Designing a nanobody against a nucleotidyltransferase

The nanobody covers a surface of helices and loops on a nucleotidyltransferase from Euryarchaeota, where a tryptophan and other nonpolar side chains lie among polar and charged ones. All structures here are computed, so every effect on binding is a prediction, not a measurement.

Target sequence: MDKVTRERIVSELHLLEEKAKLLGAEPLRAYLIGGGNLALRGLKSATKDIDIVVLGREQFTLLQSLLETPVPRLPIYRRVYRSQWEYDLGMTARYEHPVEKFSLDVFVERILNKLYLSEGMVARAEVPGEFSSHELFEIYLVSKEDIFLFKTITSIERVRDVEDLVMLVEAGLDFEIIIQELKNQLSMDNSLRILIPGILDRIDVLMEQIGTVKGLVHFKEYLEEANESL

Starting nanobody: QVQLQESGGGLVQAGGSLRLSCAGSGRMFLIDFMAWFRQAPGKEREFVSSINSRTGDIVYRDSVKGRFTIARDNAANAVYLQMNSLKPEDTAVYYCAALYLIIDKDYWGQGTQVTVSS

Backbone model:
């Protein structure tokens, strides 16, 4: 009961739109990343969590109110704290579904203290057809290129995330977009360069599984150049 | 595979100062936050201060603002807590902690006793 299917994701997100309408909520934009994004693209059948990024504290407050406010016959999500850190610092917000026991992980502007949801990422995000009728709880899928970049970082410690990298490469990626976004992220926080050796190790694992891909070689070359300027 | 070791605790009179140190070893470059927590006898562990290892942003518990200062030395993999104007209610075991968000893992030192007498 700790994984959710694509069909369940769609139905739960529709229920949140219904809830927003009943509450008269102000519009908010939810940018989906992680396994939920891949599931909605049809690249995975299920995911453990639905990961959401919102832009700024005002958007977070709107989402928090939407999730927590009781409305009869609609889900009331409960905020949970996995550690003393989460309670005392308020760094991330995790919400558990009242019945299905999956979670919504909410980030504000910055994911896992690593990448920002940049203006470029926002511009590349798209509204999936299933949610085009949403007026108050607007759903955006962060692009495959940007998800690939996130997954290269998480794969440093989650080796099974390399399987997601394989699926993304096979689905087709514009690696020039990925390189440009990484350049943008490094310009926003140069300390992220410390992750590059770990990313390179995972890119090597990826290449062992799928062989040489021209765009991936270019990305690796950029990573090697960025690593040398440390 | 992160290890943390606190030092600098001791007995001090009210109004006095102490400087706590936390030496880190292992994969410290992956750590997102360093923090100090404290636990008085019979009470739950409570947050004191944190520093974001990437941005340098600092958070303090309200009751210590203006009296305590957190600082880090990235070259030494160390974090410090300068405690001034100490009060008897600051008496506790002080713990250094580190958080690695990608795997949702925290690491804790063994603690150092701070006793403020009046």
């Amino acid at each position: 009961m700790d994984k959710v299917t694509r069909e369940r994701i769609v139905s739960e997100l529709h229920l949140l739109e219904e809830k927003a309408k009943l509450l008269g909520a102000e519009p908010l934009r939810a940018y989906l990343i992680g396994g939920g994004n891949l599931a909605l693209r049809g690249l995975k059948s299920a995911t453990k969590d639905i990961d959401i990024v919102v832009l700024g504290r005002e958007q977070f407050t709107l989402l928090q109110s939407l999730l927590e406010t009781p409305v009869p016959r609609l889900p009331i999500y409960r905020r949970v704290y996995r550690s003393q850190w989460e309670y005392d610092l308020g760094m991330t917000a995790r919400y558990e579904h009242p019945v299905e026991k999956f979670s919504l992980d909410v980030f504000v502007e910055r994911i896992l203290n690593k990448l920002y949801l940049s203006e470029g990422m926002v511009a590349r995000a798209e509204v999936p057809g299933e949610f085009s009728s949403h007026e108050l709880f607007e759903i955006y899928l962060v692009s495959k290129e940007d998800i690939f970049l996130f997954k290269t970082i998480t794969s440093i410690e989650r080796v099974r995330d390399v399987e997601d990298l394989v699926m993304l490469v096979e689905a087709g990626l514009d690696f020039e977009i990925i390189i440009q976004e990484l350049k943008n992220q490094l310009s926003m926080d140069n300390s992220l360069r410390i992750l590059i050796p770990g990313i390179l190790d995972r890119i090597d694992v990826l290449m062992e599984q799928i062989g040489t891909v021209k765009g991936l070689v270019h990305f690796k070359e950029y990573l090697e150049e960025a690593n040398e300027s440390l | 595979q992160v290890q943390l070791q606190e030092s600098g605790g001791g007995l001090v009179q009210a109004g006095g100062s102490l400087r706590l140190s936390c030496a880190g070893s292992g994969r410290m470059f992956l750590i997102d936050f360093m923090a100090w927590f404290r636990q008085a006898p019979g009470k739950e562990r409570e947050f004191v201060s944190s520093i974001n290892s990437r941005t340098g942003d600092i958070v303090y518990r309200d009751s210590v603002k203006g009296r305590f200062t957190i600082a880090r030395d990235n070259a030494a993999n160390a974090v410090y807590l300068q405690m001034n104007s100490l009060k008897p209610e600051d008496t506790a075991v002080y713990y250094c902690a580190a958080l690695y968000l990608i795997i949702d893992k925290d690491y804790w030192g063994q603690g150092t006793q701070v006793t403020v007498s009046s």

Numbering runs sequentially along each chain and follows no antibody scheme. Each round alters the parent sequence, meaning the best design so far. The changed residues lie in the nanobody's binding loops (CDR1, CDR2 and CDR3), and the partners they touch belong to the target.

1. What happens with Arg54Tyr and Thr55Ser in CDR2? Arg54 hydrogen-bonds to the backbone of target Asn113, rests against Lys114 and lies near Arg110, which Thr55 grazes. The pair is predicted to strengthen binding and is carried forward. Tyr54 lies against Lys114, Ser191 and Leu192, while Ser55 makes only slight contact. Removing a positive charge from beside two others probably helps, although the two changes are not tested separately.

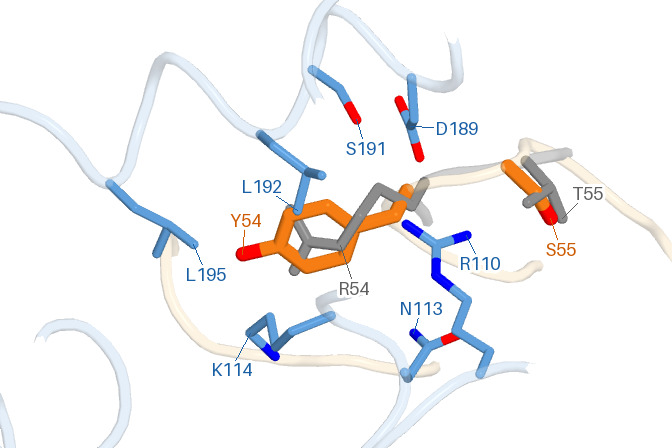
Arg54Tyr and Thr55Ser, with old side chains in gray, new ones in orange, and target residues including Arg110, Lys114 and Ser191 in blue. Only one of the repeated predictions is pictured each time, with dashes for its possible hydrogen bonds; the text counts only contacts that most of the models share.

2. How does CDR1 respond to Leu30Asn, Asp32Glu and Phe33Val? Leu30 touches target Glu157, Asp32 hydrogen-bonds to Asn113 and forms a salt bridge with Lys114, and Phe33 covers Trp85, Leu89, Met91 and Asn113. The combination is predicted to weaken binding greatly and is dropped. No reliable bound arrangement emerges, so the new contacts are unknown. Losing the broad aromatic face of Phe33 is one possible cause.

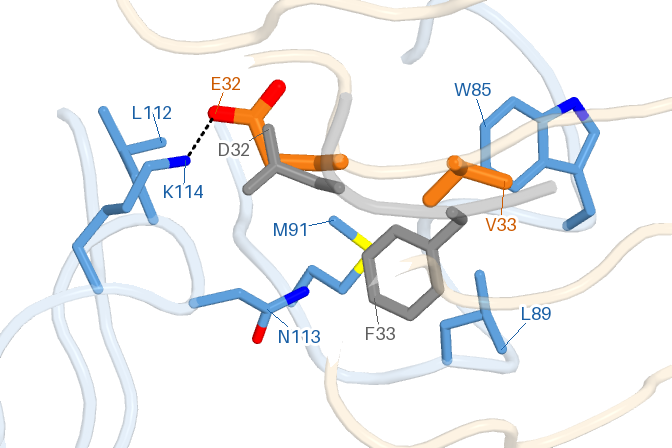
Phe33Val and Asp32Glu near target Trp85, Met91, Asn113 and Lys114.

3. Does adding a hydroxyl through Phe29Tyr matter? This CDR1 ring rests on target Ile194. Predicted binding stays about the same, and the parent sequence keeps phenylalanine. Tyrosine also meets Ile194, suggesting that the ring supplies the contact and the hydroxyl adds little.

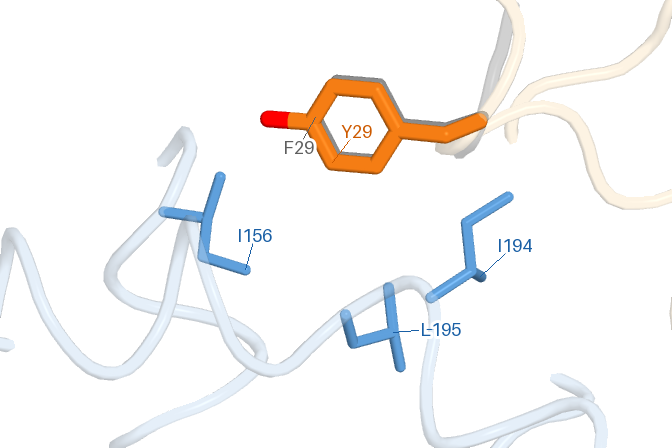
Phe29Tyr beside target Ile156, Ile194 and Leu195.

4. What follows from Tyr54His in CDR2 with Tyr100Asn and Asp106Glu in CDR3? Tyr54 contacts target Lys114, Ser191 and Leu192, Tyr100 leans on and hydrogen-bonds to Glu157, and Asp106 brushes Ser83 and Trp85. Together the changes are predicted to strengthen binding, and all three enter the parent sequence. His54 hydrogen-bonds to Ser191 and touches Leu192, Asn100 keeps the bond to Glu157, and the longer Glu106 reaches Trp85. Nanobody Leu30, Phe47 and Leu99 also gain nonpolar contacts. The overall fit seems closer, but this round alone cannot divide the credit.

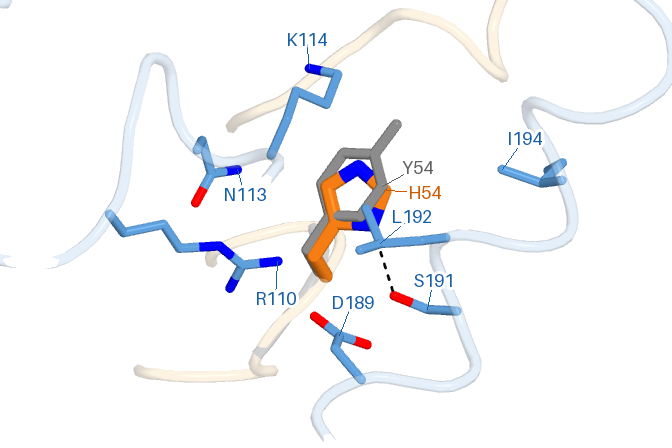
Tyr54His near target Lys114, Ser191 and Leu192.

5. What does His54Phe do in CDR2? The histidine hydrogen-bonds to target Ser191 and touches Leu192. The change is predicted to leave binding essentially unaltered, so histidine stays. Phenylalanine gives up the hydrogen bond but spreads across Lys114, Ser191, Leu192 and Ile194, while some nanobody contacts with Asn113 lapse. The wider packing may offset these losses.

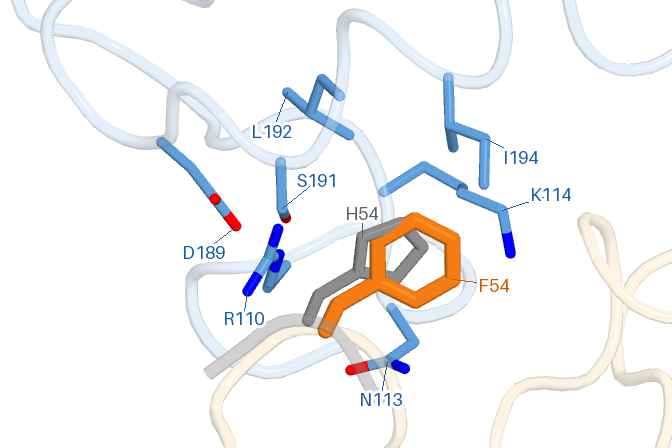
His54Phe among target Lys114, Ser191, Leu192 and Ile194.

6. How do Arg27Asn, Asn52Tyr and Ile103Thr, one in each loop, fare together? Arg27 skims target Ile156 and Glu157, Asn52 hydrogen-bonds to Asn113, and Ile103 sits against Glu157. They are predicted to weaken binding sharply, and none is kept. The nanobody can no longer be placed with confidence. A bulky tyrosine might disrupt the close polar pairing with Asn113, though either other change could contribute.

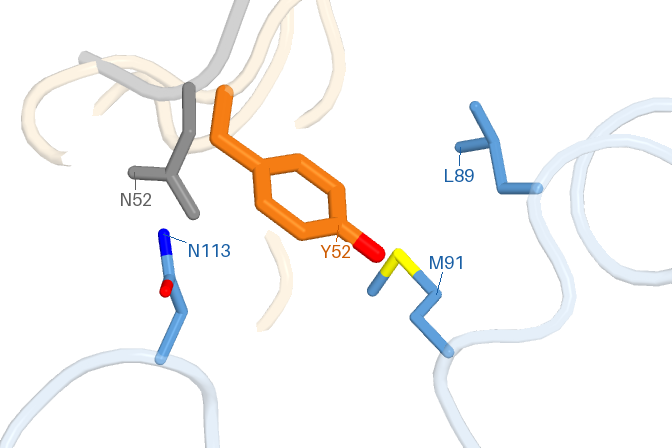
Asn52Tyr near target Leu89, Met91 and Asn113.

7. What if Asn100Tyr restores the starting residue in CDR3? Asn100 hydrogen-bonds to target Glu157. This reversal is predicted to weaken binding greatly, so asparagine remains. Tyrosine now touches Glu157 without the hydrogen bond it made earlier, and nanobody Leu30, His54 and Leu101 each lose a contact. In this parent sequence, the larger ring appears to unsettle the surrounding fit.

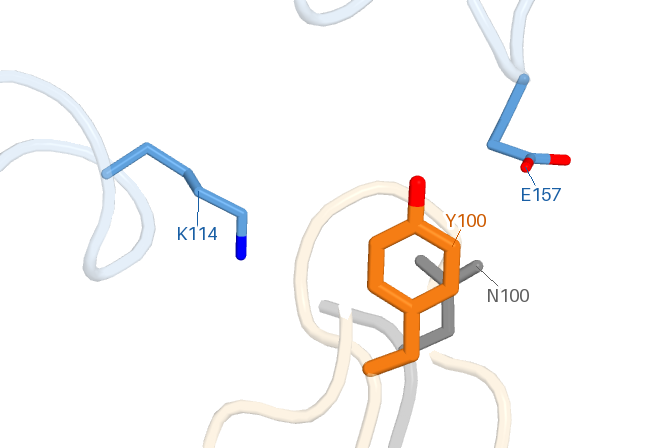
Asn100Tyr with target Lys114 and Glu157.

8. What is the effect of placing a charge in CDR3 with Ile102Glu? Ile102 nestles against target Thr154, Glu157 and Arg158, and its backbone hydrogen-bonds to Arg158. A large weakening of binding is predicted, and the change is discarded. Glutamate keeps the backbone bond but loses the packing against Arg158, and nanobody Asn100 loses its bond to Glu157. Repulsion between the new carboxylate and Glu157 is a likely contributor.

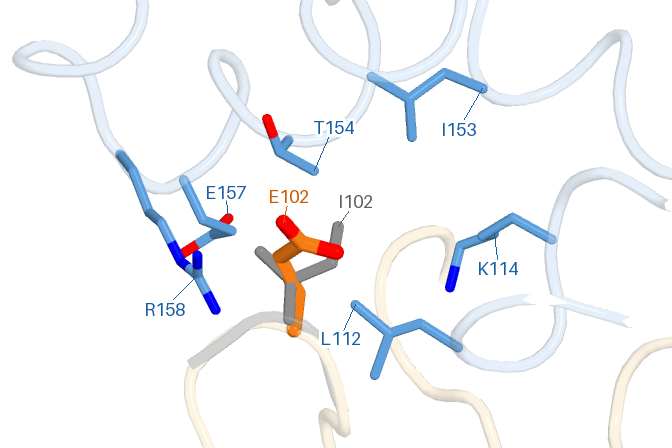
Ile102Glu beside target Thr154, Glu157 and Arg158.

9. Does side-chain branching matter when Leu101Ile and Ile102Leu swap two CDR3 isomers? Leu101 touches target Met91, Leu112 and Asn113, while Ile102 touches Thr154, Glu157 and Arg158. The swap is predicted to weaken binding and is not retained. Ile101 loses Asn113, and Leu102 trades packing against Thr154 and Arg158 for Leu112 and Lys114. Because size and hydrophobicity hardly change, shape probably accounts for the difference.

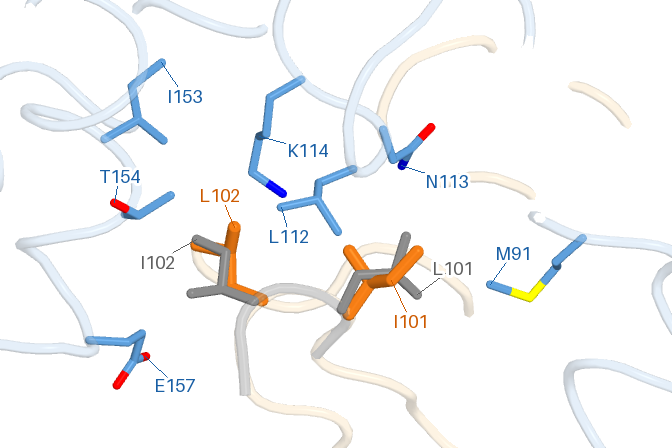
Leu101Ile and Ile102Leu among target Met91, Leu112, Thr154 and Glu157.

10. What comes of Arg27Tyr in CDR1 with Leu99Ile and Leu101Val in CDR3? Arg27 lightly touches target Ile156 and Glu157, Leu99 meets Trp85 and Met91, and Leu101 meets Met91, Leu112 and Asn113. The set is predicted to weaken binding severely, so the parent sequence stands. Tyr27 finds no lasting partner, both CDR3 residues lose Met91, and nanobody Phe37 loses Gln84. Side chains that branch nearer the backbone may lack leucine's reach, but no single change can be blamed.

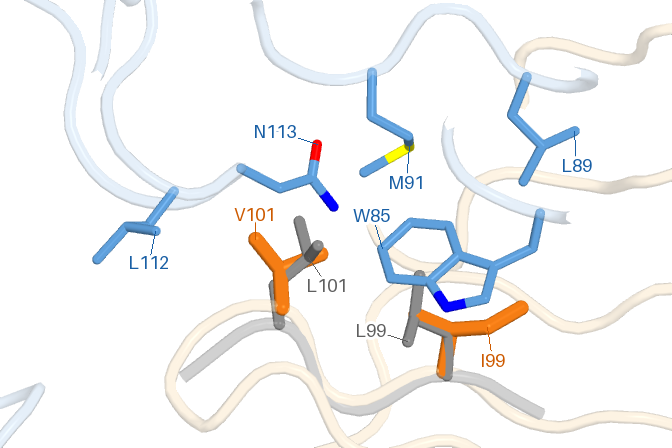
Leu99Ile and Leu101Val near target Trp85, Met91 and Leu112.

11. How does Leu30Ile play out in CDR1? Leu30 lies against target Ile156 and Glu157. The change is predicted to strengthen binding and joins the parent sequence. Ile30 keeps only the Glu157 contact, while its nanobody neighbor Phe29 picks up Ile156. The altered branching may let that ring settle more fully into the nonpolar patch.

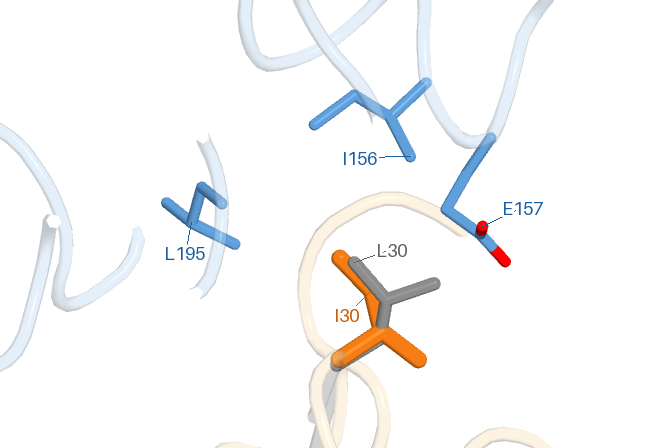
Leu30Ile beside target Ile156, Glu157 and Leu195.

12. What do Phe29Met and Asp32Tyr in CDR1 do alongside Leu99Val in CDR3? Phe29 covers target Ile156, Ile194 and Leu195, Asp32 pairs with Asn113 and Lys114, and Leu99 touches Trp85 and Met91. The three are predicted to weaken binding greatly and are set aside. The modeled complex is too uncertain to assign new contacts. Tyrosine cannot replace a salt bridge, and the other two changes may reduce packing, so several causes are plausible.

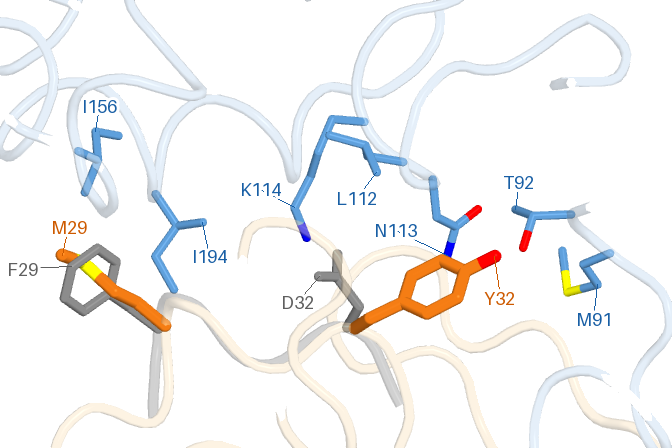
Phe29Met and Asp32Tyr near target Asn113, Lys114, Ile156 and Ile194.

13. What happens when Asn52Gln lengthens a CDR2 amide by one carbon? Asn52 hydrogen-bonds to target Asn113. The extension is predicted to weaken binding sharply and is rejected. Glutamine only grazes Asn113, and nanobody Asp32 also loses its hydrogen bond to that residue. This polar cluster seems to depend on precise spacing.

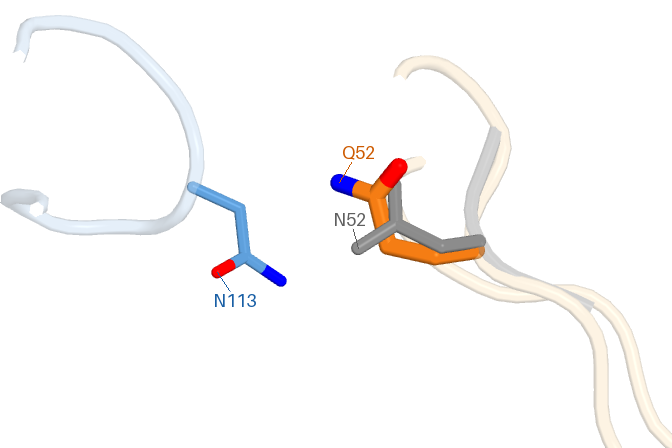
Asn52Gln next to target Asn113.

14. How does a polar ring fare in CDR1 with Ile30His? Ile30 rests against target Glu157. Binding is predicted to weaken greatly, so isoleucine stays. Histidine touches both Ile156 and Glu157 and adds a hydrogen bond to the latter. These contacts do not explain the loss.

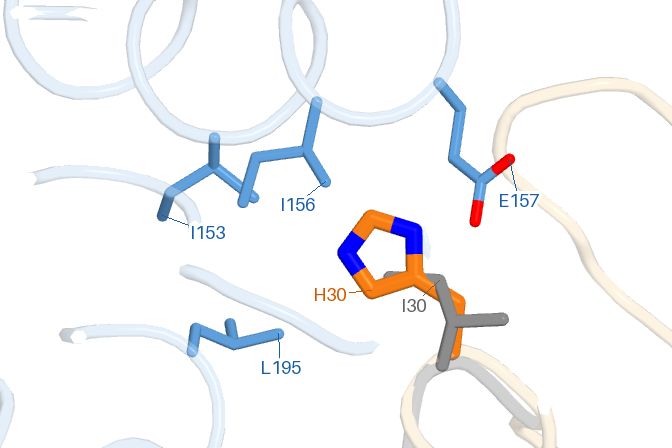
Ile30His near target Ile153, Ile156 and Glu157.

15. What if Asn52Met puts a flexible, nonpolar side chain in CDR2? The asparagine's partner is again target Asn113, through a hydrogen bond. The change is predicted to weaken binding severely and is not adopted. Methionine lies against Met91 and Asn113, but the hydrogen bonds from nanobody positions 52 and 32 to Asn113 both disappear, as they do with glutamine. Extra packing apparently cannot replace them.

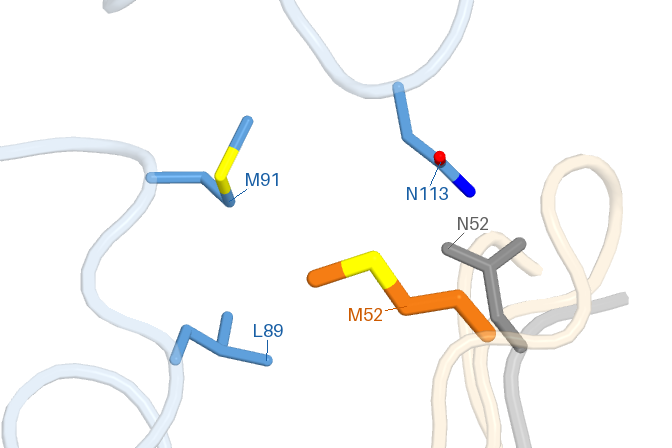
Asn52Met beside target Leu89, Met91 and Asn113.

16. What results from pairing Phe29Tyr in CDR1 with Ile102Ala in CDR3? Phe29 contacts target Ile156, Ile194 and Leu195, and Ile102 contacts Ile153, Thr154, Glu157 and Arg158. The pair is predicted to weaken binding greatly and is left out. Tyr29 touches only Ile194, Ala102 offers just a backbone hydrogen bond to Arg158, and nanobody Asn100 loses its bond to Glu157. Shortening Ile102 is the likelier cause, since Phe29Tyr is neutral in round 3, although that round uses a different parent sequence.

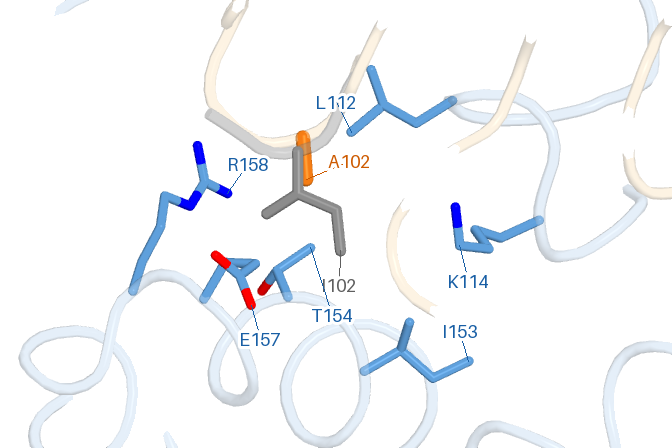
Ile102Ala among target Ile153, Thr154, Glu157 and Arg158.

The best design comes from round 11 and is predicted to bind far more strongly than the starting nanobody, with a confidently modeled interface. It carries Leu30Ile, Arg54His, Thr55Ser, Tyr100Asn and Asp106Glu.

Final nanobody: QVQLQESGGGLVQAGGSLRLSCAGSGRMFIIDFMAWFRQAPGKEREFVSSINSHSGDIVYRDSVKGRFTIARDNAANAVYLQMNSLKPEDTAVYYCAALNLIIDKEYWGQGTQVTVSS

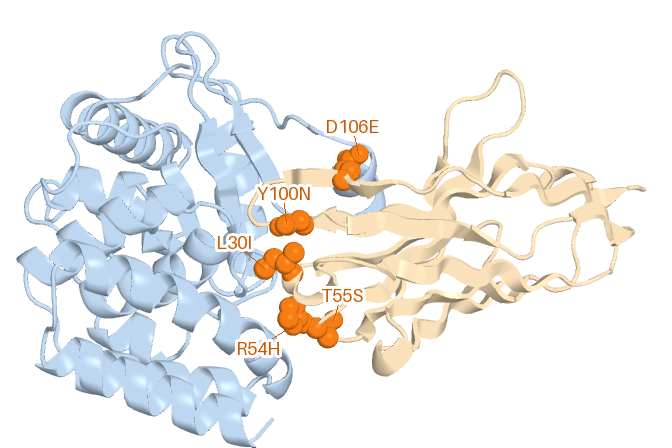
The final complex, with the target in pale blue, the nanobody in pale orange and the side chains that differ from the start as orange spheres.

The predictions favor a binder that covers the target's nonpolar patches with closely fitting side chains. Nanobody Phe33, Leu99 and Leu101, with framework Phe37 and Phe47, cover the region around target Trp85, Leu89, Met91 and Leu112. An aromatic ring at position 29, with isoleucine at 30, suits the patch at target Ile156, Ile194 and Leu195. Isoleucine at 102 fits against target Ile153, Thr154, Glu157 and Arg158.

For polar contacts, the predictions favor short side chains: nanobody Asn52 and Asp32 at target Asn113 and Lys114, and nanobody Asn100 at target Glu157. Position 54 is more tolerant, with histidine and phenylalanine faring alike. Nanobody Glu106 reaches target Ser83 and Trp85, though its separate contribution is untested.

The predictions argue against longer side chains at nanobody position 52, tyrosine at 100, histidine at 30 and negative charge at 102. Less directly, because the evidence comes from combined changes, they also discourage positive charge at 54 and shrinking or rebranching the nonpolar residues of CDR3.